# Shaping a minibinder against a bacterial nucleotidyltransferase

The target was a bacterial nucleotidyltransferase family protein.

Target sequence: MRIHHELDLLRVVKEDRWMMNILAAVRDLHLPDSWVCAGFVRSKVWDVQHGFTERTPLGDVDVIYYDPDDIREEVEKSWEAQLRSTAPSVPWSVKNQARMHTVNGLAPYSSSTDGMSKFPETATALGLAMDEYGELRLAAPHGVSDALELTVRPSPHFRANSQLHPIYEARVAGKNWQAVWDQLQVLSVREN

Starting binder sequence: MTKEELEEIFIEALIKFDPEEFEKFIEYLFEEAKEEGGDTEEIKEVIEEMKKEYNMYKELEKMN

Predicted starting complex, target first:
Amino acid sequence: MRIHHELDLLRVVKEDRWMMNILAAVRDLHLPDSWVCAGFVRSKVWDVQHGFTERTPLGDVDVIYYDPDDIREEVEKSWEAQLRSTAPSVPWSVKNQARMHTVNGLAPYSSSTDGMSKFPETATALGLAMDEYGELRLAAPHGVSDALELTVRPSPHFRANSQLHPIYEARVAGKNWQAVWDQLQVLSVREN
Amino acid sequence: MTKEELEEIFIEALIKFDPEEFEKFIEYLFEEAKEEGGDTEEIKEVIEEMKKEYNMYKELEKMN
Repeated sequence: MRIHHELDLLRVVKEDRWMMNILAAVRDLHLPDSWVCAGFVRSKVWDVQHGFTERTPLGDVDVIYYDPDDIREEVEKSWEAQLRSTAPSVPWSVKNQARMHTVNGLAPYSSSTDGMSKFPETATALGLAMDEYGELRLAAPHGVSDALELTVRPSPHFRANSQLHPIYEARVAGKNWQAVWDQLQVLSVREN
Repeated sequence: MTKEELEEIFIEALIKFDPEEFEKFIEYLFEEAKEEGGDTEEIKEVIEEMKKEYNMYKELEKMN
């Protein structure tokens, strides 16, 4: 395994032109509290840890931001259209975390990182952002260890709420990540 | 049917069913519970929770 800590993660991302172009495109929207997250970060880590030389294709590229002053869903679609005009081959998904509590039946999130912390898996709760100087920031509300160590487990939010357990189990079964990344250890909600 | 059996069936329904298939699954569960003497209002509450969980799952499925 080639990534041992956060600095290694940032280094492999900085060397990846496709990821850097995506991060720069999102930065240039100037969205408040914005991150490219979930499978964008997680799959890169898993590819590198498995020694893959080619990127595993993503079904979408997940962009989140936090704007409580305008939670209209059509605004999210407008941002997607702007990103598509500059990078049409990227399967953009843009979600304002200030709106997402209504989808999940929760109290309002306080930030994009707060919304990220309630993603289904700890390894999925990872985000990257680029500043105006091209430097990267990492959001890891549950740390990077599970992703680096190839462990799939429910986030604390999903583990603590029994009504979410079937959703976690259905998601990990349906995603079938082990078919691509065969060294993953996928834990059921009962294993942790 | 036990709680564990219902949960397993529900997980399979989340994975396999589109919205129309899920509605038929829910209608089946409602009629089975009613035939077993269940309270109609309590059954409706459980069904509404399952629908909310299905919608949440479909949104999460879109996220990598």

Every structure and binding outcome here came from prediction rather than experiment.

## Helices 1 and 3 around the target's Pro166

The first variant carried L14M, E53R and Y57R and ranked far lower than the starting binder, which remained the template, the best design so far. Binder Tyr57 had packed against the target's Ile167, Ala170 and Arg171, whereas Arg57 only grazed Ala170. Arg53 also made scant contact, and Met14 traded the target's Pro166 and Ala170 for Ile167. Long, charged side chains probably suited this largely nonpolar patch poorly.

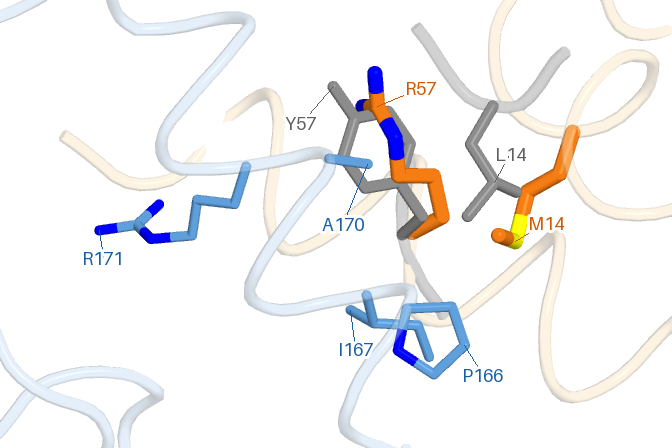
Y57R and L14M near target Pro166, Ile167, Ala170 and Arg171, with old side chains gray, new ones orange and target residues blue. These views use one predicted model apiece and draw its polar contacts as dashes; only those that persist from model to model count as bonds in the text.

With E4R, L14I and L60T, the modelled interaction became much weaker. In helix 1, Arg4 reached the target's Arg190, though this paired like charges, and Ile14 lost Pro166. In helix 3, the smaller Thr60 touched the target's Ile167 but gave up Phe158, suggesting that it left nonpolar surface uncovered.

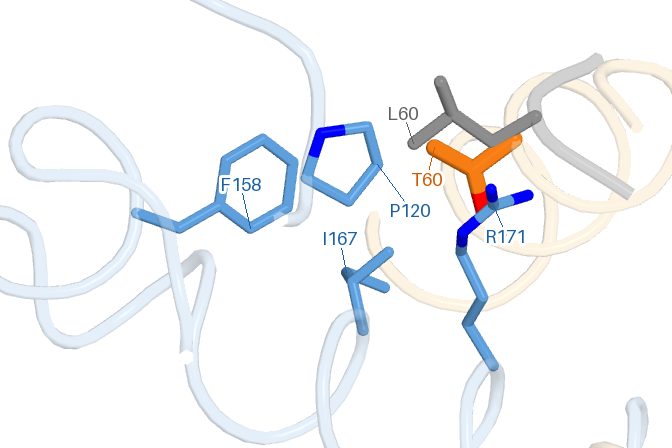
L60T beside target Pro120, Phe158, Ile167 and Arg171.

The combination of I11R, I15E and Y57A was strongly disfavored by the calculation. Binder Ile11 had covered the target's Pro166, Glu169 and Ala170, and Ile15 had rested on Ala170. Neither charged replacement held a steady contact, while Ala57 retained only Ile167. Together, the mutations removed much of the hydrophobic cover from Ala170, a likely cause.

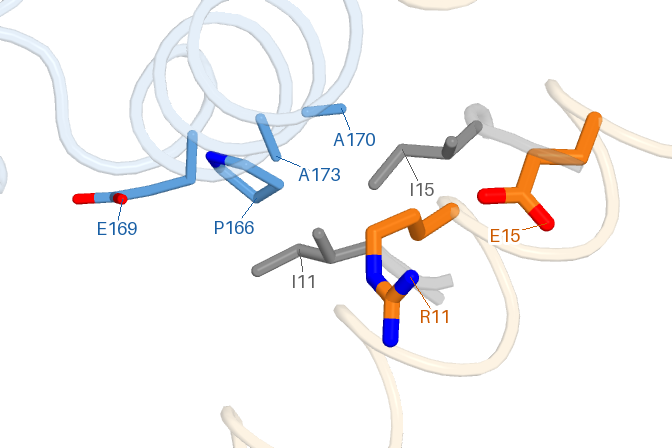
I11R and I15E near target Pro166, Glu169 and Ala170.

A variant with I11L, E53N and E61K was predicted to bind far more weakly. Binder Leu11 kept the target's Glu169 and Ala170 but lost Pro166, as did the unchanged Glu7. Asn53 and Lys61 preserved the old contacts. However, position 61 hydrogen-bonded through its backbone to the target's Lys175, so a positive charge there may have been unwelcome.

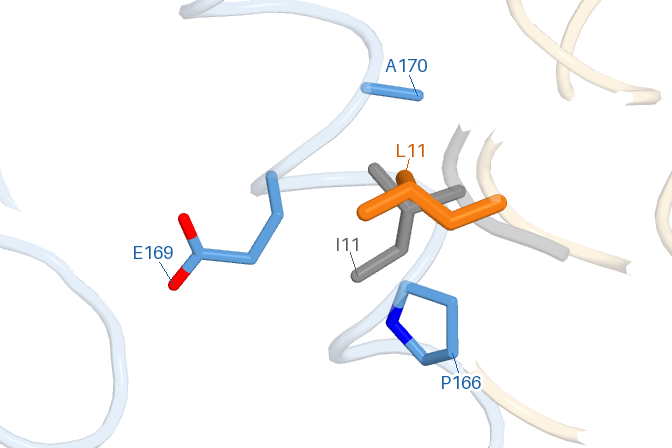
I11L beside target Pro166, Glu169 and Ala170.

E7F, I11V and L60F together ranked higher, and this variant became the template. Binder Glu7 had packed only on the target's Pro166, but Phe7 also spread over His165, Glu169 and Arg190. Val11 kept the contacts of isoleucine. Phe60 added the target's Asn104 while retaining Pro120, Phe158 and a backbone hydrogen bond to Arg171. The broad aromatic rings plausibly buried more surface, although no mutation could be credited alone.

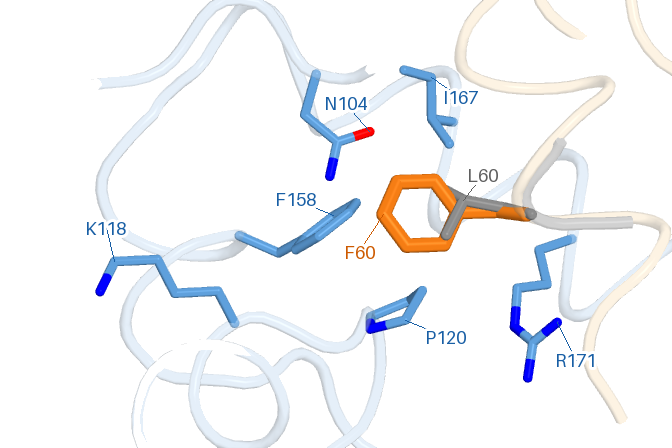
L60F among target Asn104, Pro120, Phe158 and Arg171.

## Helix 3 and the C-terminal tail

The variant bearing E4L, E53D and M63R underperformed badly in silico. In the binder's tail, Met63 had packed on the target's Ala38 and Phe119. Arg63 abandoned both and hydrogen-bonded to Asn104, apparently a poor exchange for hydrophobic packing. The shorter Asp53 loosened the contact with the target's Gln163, and position 4 stayed peripheral.

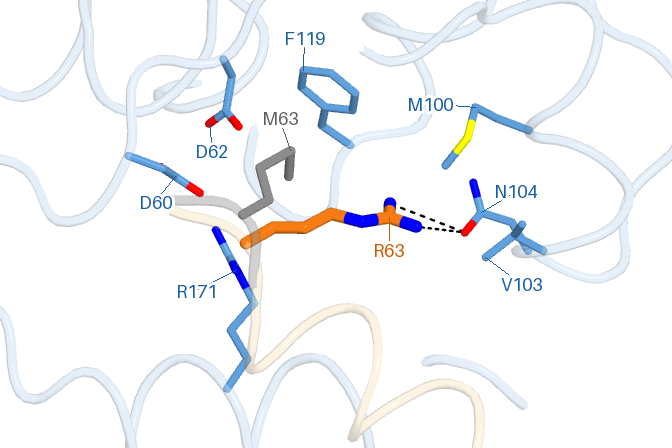
M63R near target Asp62, Asn104, Phe119 and Arg171.

V11G, E59Y and K62E gave a much lower-ranking variant. Binder Tyr59 extended from the target's Val103 to Met100 and Asn104, while position 62 still only brushed Asp60. Gly11, however, made no stable contact, and Phe7 came away from the target's His165, Pro166 and Glu169. Glycine offers no side chain and destabilizes helices, so it may have loosened helix 1.

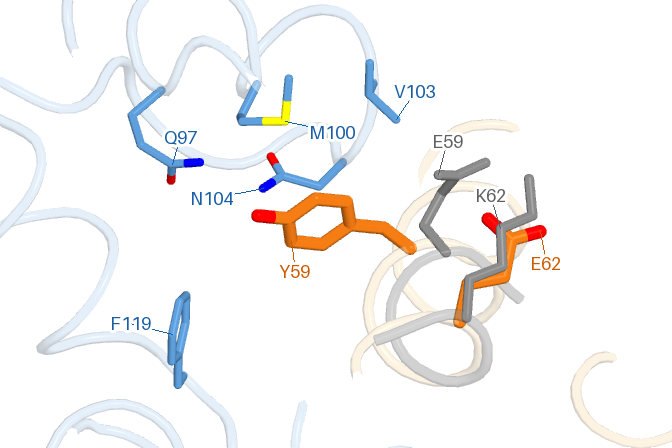
E59Y and K62E near target Met100, Val103 and Asn104.

The calculation heavily disfavored F7W, F60M and N64W. Binder Phe7 and Phe60 had supplied broad packing, and the backbone of Asn64 had hydrogen-bonded to the target's Arg42, Asp60, Asp62 and Arg171. The tryptophans may have been too bulky, but the variant could not be placed reliably, so its contacts offered no explanation.

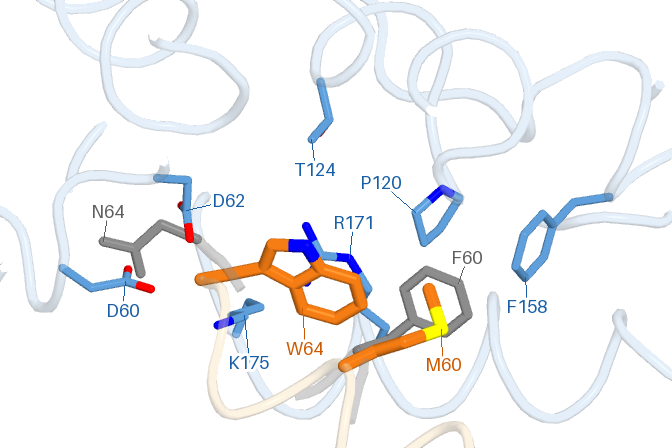
N64W and F60M, with the variant laid onto the earlier design's pose near target Asp60, Asp62, Pro120 and Phe158.

The variant with F10L, E53Q and M56I was predicted to bind more tightly and took over as the template. Binder Glu53 had packed against the target's Gln163. Gln53, whose amide can donate a hydrogen bond, bonded to that residue's backbone and packed on Ile167. Leu10 kept the target's Pro166, and Ile56 kept Asn104 and Ile167 while losing Leu164. Elsewhere, binder Leu14 gained Ile167 and Phe60 gained Phe119, so the benefit may have come from both the new bond and closer packing.

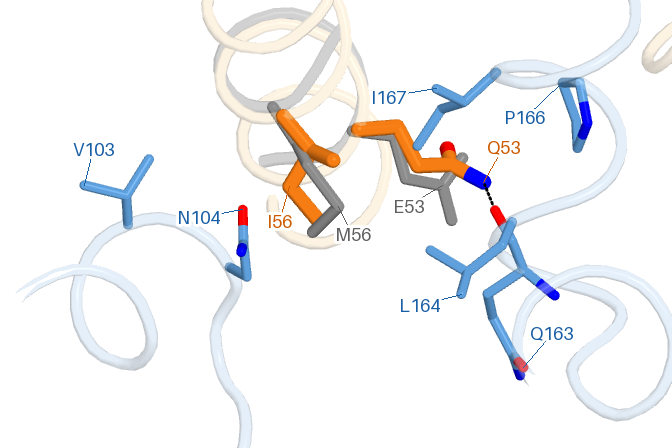
M56I and E53Q beside target Asn104, Gln163, Leu164 and Ile167.

N55K, E59H and M63L left the ranking about level, and the template was kept. Binder Leu63 reproduced methionine's packing on the target's Ala38, Asp62 and Phe119, consistent with a site that accepts either nonpolar chain. His59 exchanged the target's Val103 for Asn104, and Lys55, previously without a steady partner as asparagine, merely skimmed Val103.

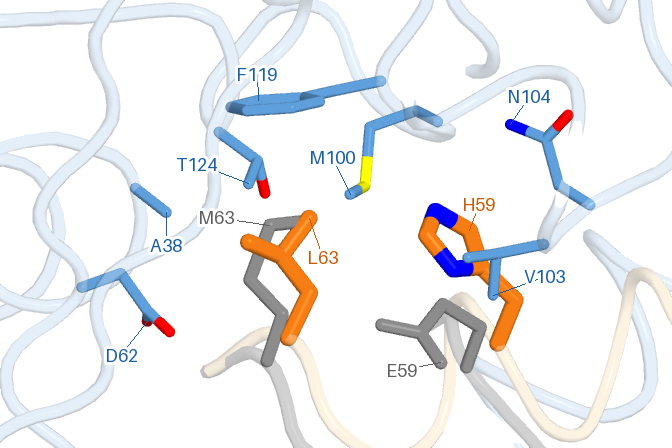
M63L and E59H near target Ala38, Met100, Asn104 and Phe119.

With Y57R, M63V and N64Q, the binder ranked far lower. No dependable pose emerged, leaving the new contacts unknown. The mutations replaced the ring over the target's Ala170, shortened the side chain against Phe119 and lengthened the one against Asp60, and any of these could have contributed.

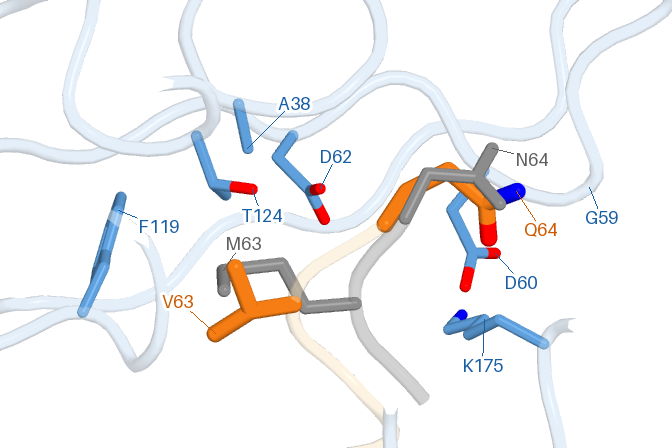
N64Q and M63V near target Ala38, Asp60, Asp62 and Phe119.

## Aromatic contacts from both helices

The modelled interaction weakened with Q53L, Y57F and F60N. Binder Leu53 packed on the target's Pro166 and Ile167 but could not supply glutamine's hydrogen bond to Gln163. Phe57 matched tyrosine's contacts. Asn60 kept the target's Pro120 but lost Phe119 and Phe158, again suggesting that a small polar residue underfilled this site.

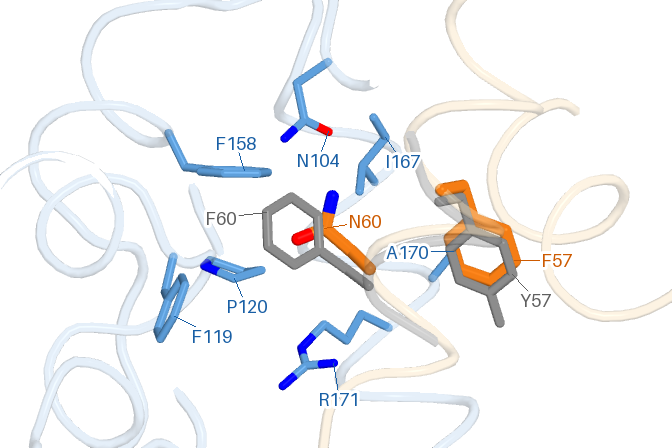
F60N and Y57F near target Phe119, Pro120, Phe158 and Ile167.

A variant combining F7Y, L14V and Y57F was predicted to bind much more weakly. Binder Tyr7 kept phenylalanine's contacts and added the target's Arg190, and Phe57 again packed like tyrosine. The clearest loss was at Val14, which held the target's Ala170 but no longer reached Pro166 or Ile167. The shorter side chain may have left a gap, though the hydroxyl changes could also have mattered.

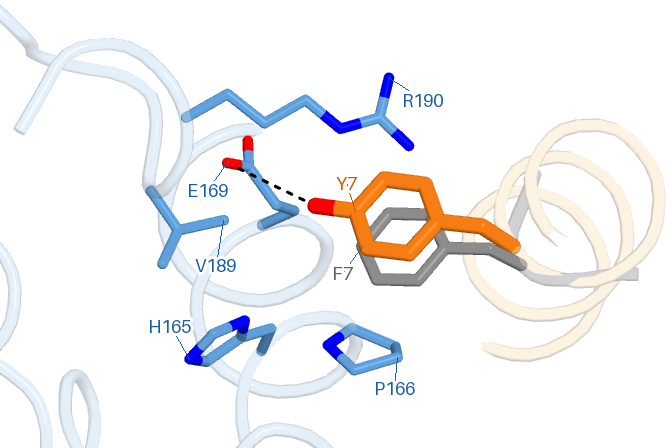
F7Y beside target His165, Pro166, Glu169 and Arg190.

## The tail and the residues leading into it

F60L, M63L and N64G performed about as well as the template in silico and were not adopted. Binder Leu60 lost the target's Phe119 but kept Pro120 and Phe158, and Leu63 again stood in for methionine. Gly64 gave up some interactions with the target's Asp60 yet retained backbone hydrogen bonds to Arg42, Asp60, Asp62 and Arg171. The terminus therefore seemed to rely mainly on its main chain.

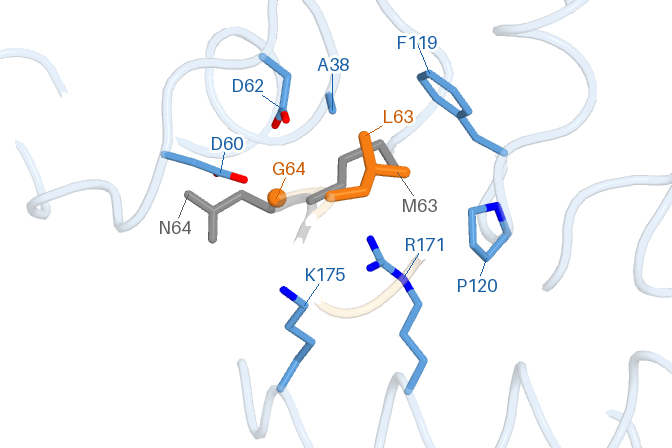
N64G and M63L near target Ala38, Asp60, Asp62 and Arg171.

The set L10N, E59K and E61Q was markedly disfavored by the calculation. Binder Asn10 had little of leucine's contact with the target's Pro166, and Lys59 kept Val103 but lost Met100. Gln61 preserved the backbone bond to the target's Lys175. Reduced packing may explain the result, as may the removal of negative charge near that lysine.

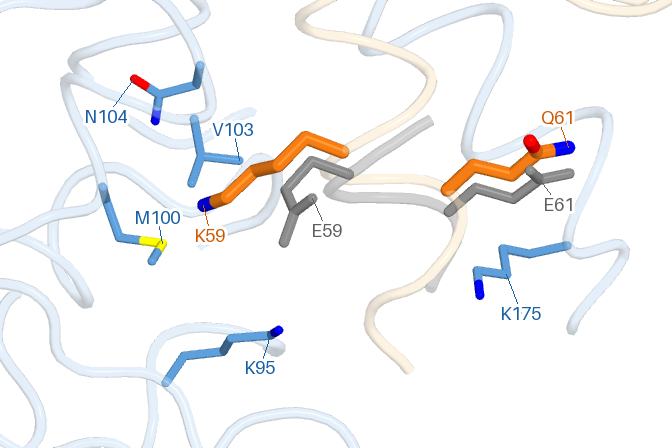
E59K and E61Q near target Met100, Val103 and Lys175.

L14M, E61W and M63H produced a variant that ranked far lower. The binder shifted, and Trp61 left the target's Lys175 to pack on Asn104, Leu106, Pro120, Phe158 and Ile167. Met14 kept leucine's contacts, but His63 lost the target's Ala38 and Phe119, while binder Gln53 and Ile56 slipped off Ile167. Tryptophan's extensive contacts evidently did not offset what the rearrangement cost.

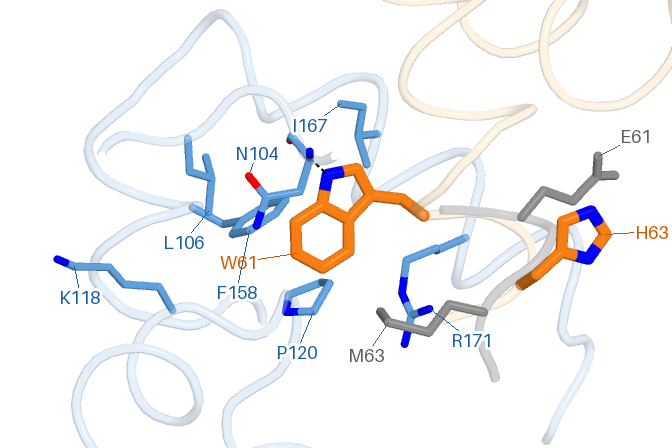
E61W and M63H, with the old binder laid onto the new pose near target Asn104, Pro120, Phe158 and Ile167.

## What the target asks of a binder

The best design carried E7F, F10L, I11V, E53Q, M56I and L60F. It ranked higher than the starting binder, with a confidently predicted interface.

Final binder sequence: MTKEELFEILVEALIKFDPEEFEKFIEYLFEEAKEEGGDTEEIKEVIEEMKKQYNIYKEFEKMN

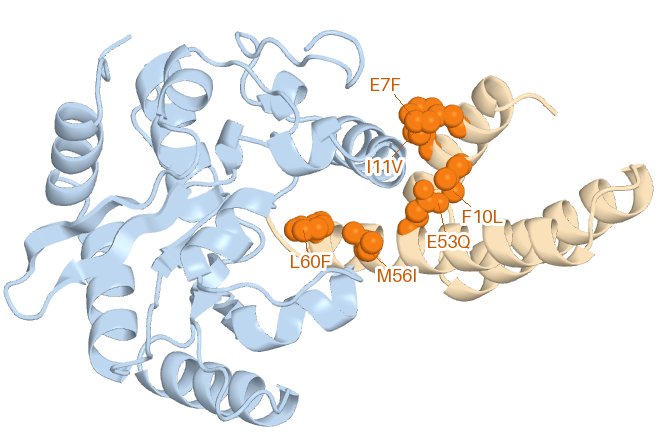
The final complex, with the target pale blue, the binder pale orange and side chains that differ from the start as orange spheres.

The predictions favored nonpolar cover for the target's helix around Pro166, Ile167 and Ala170. Binder Phe7, Leu10, Val11, Leu14 and Ile15 supplied it from helix 1, and Ile56 and Tyr57 from helix 3, with Gln53 hydrogen-bonding to the backbone of the target's Gln163. Binder position 60 suited phenylalanine or leucine against the target's Pro120 and Phe158, and position 63 suited methionine or leucine against Ala38 and Phe119. Glutamate was preferred at 61, and asparagine or glycine at 64, where the backbone made most of the bonds.

The calculations disfavored variants with charges at binder positions 11, 15, 57 or 63, glycine at 11, small polar residues at 10 or 60, larger side chains at 64, or any tested replacement of Leu14, Tyr57 or Glu61. Because the mutations always came in groups, each of these preferences remained an inference.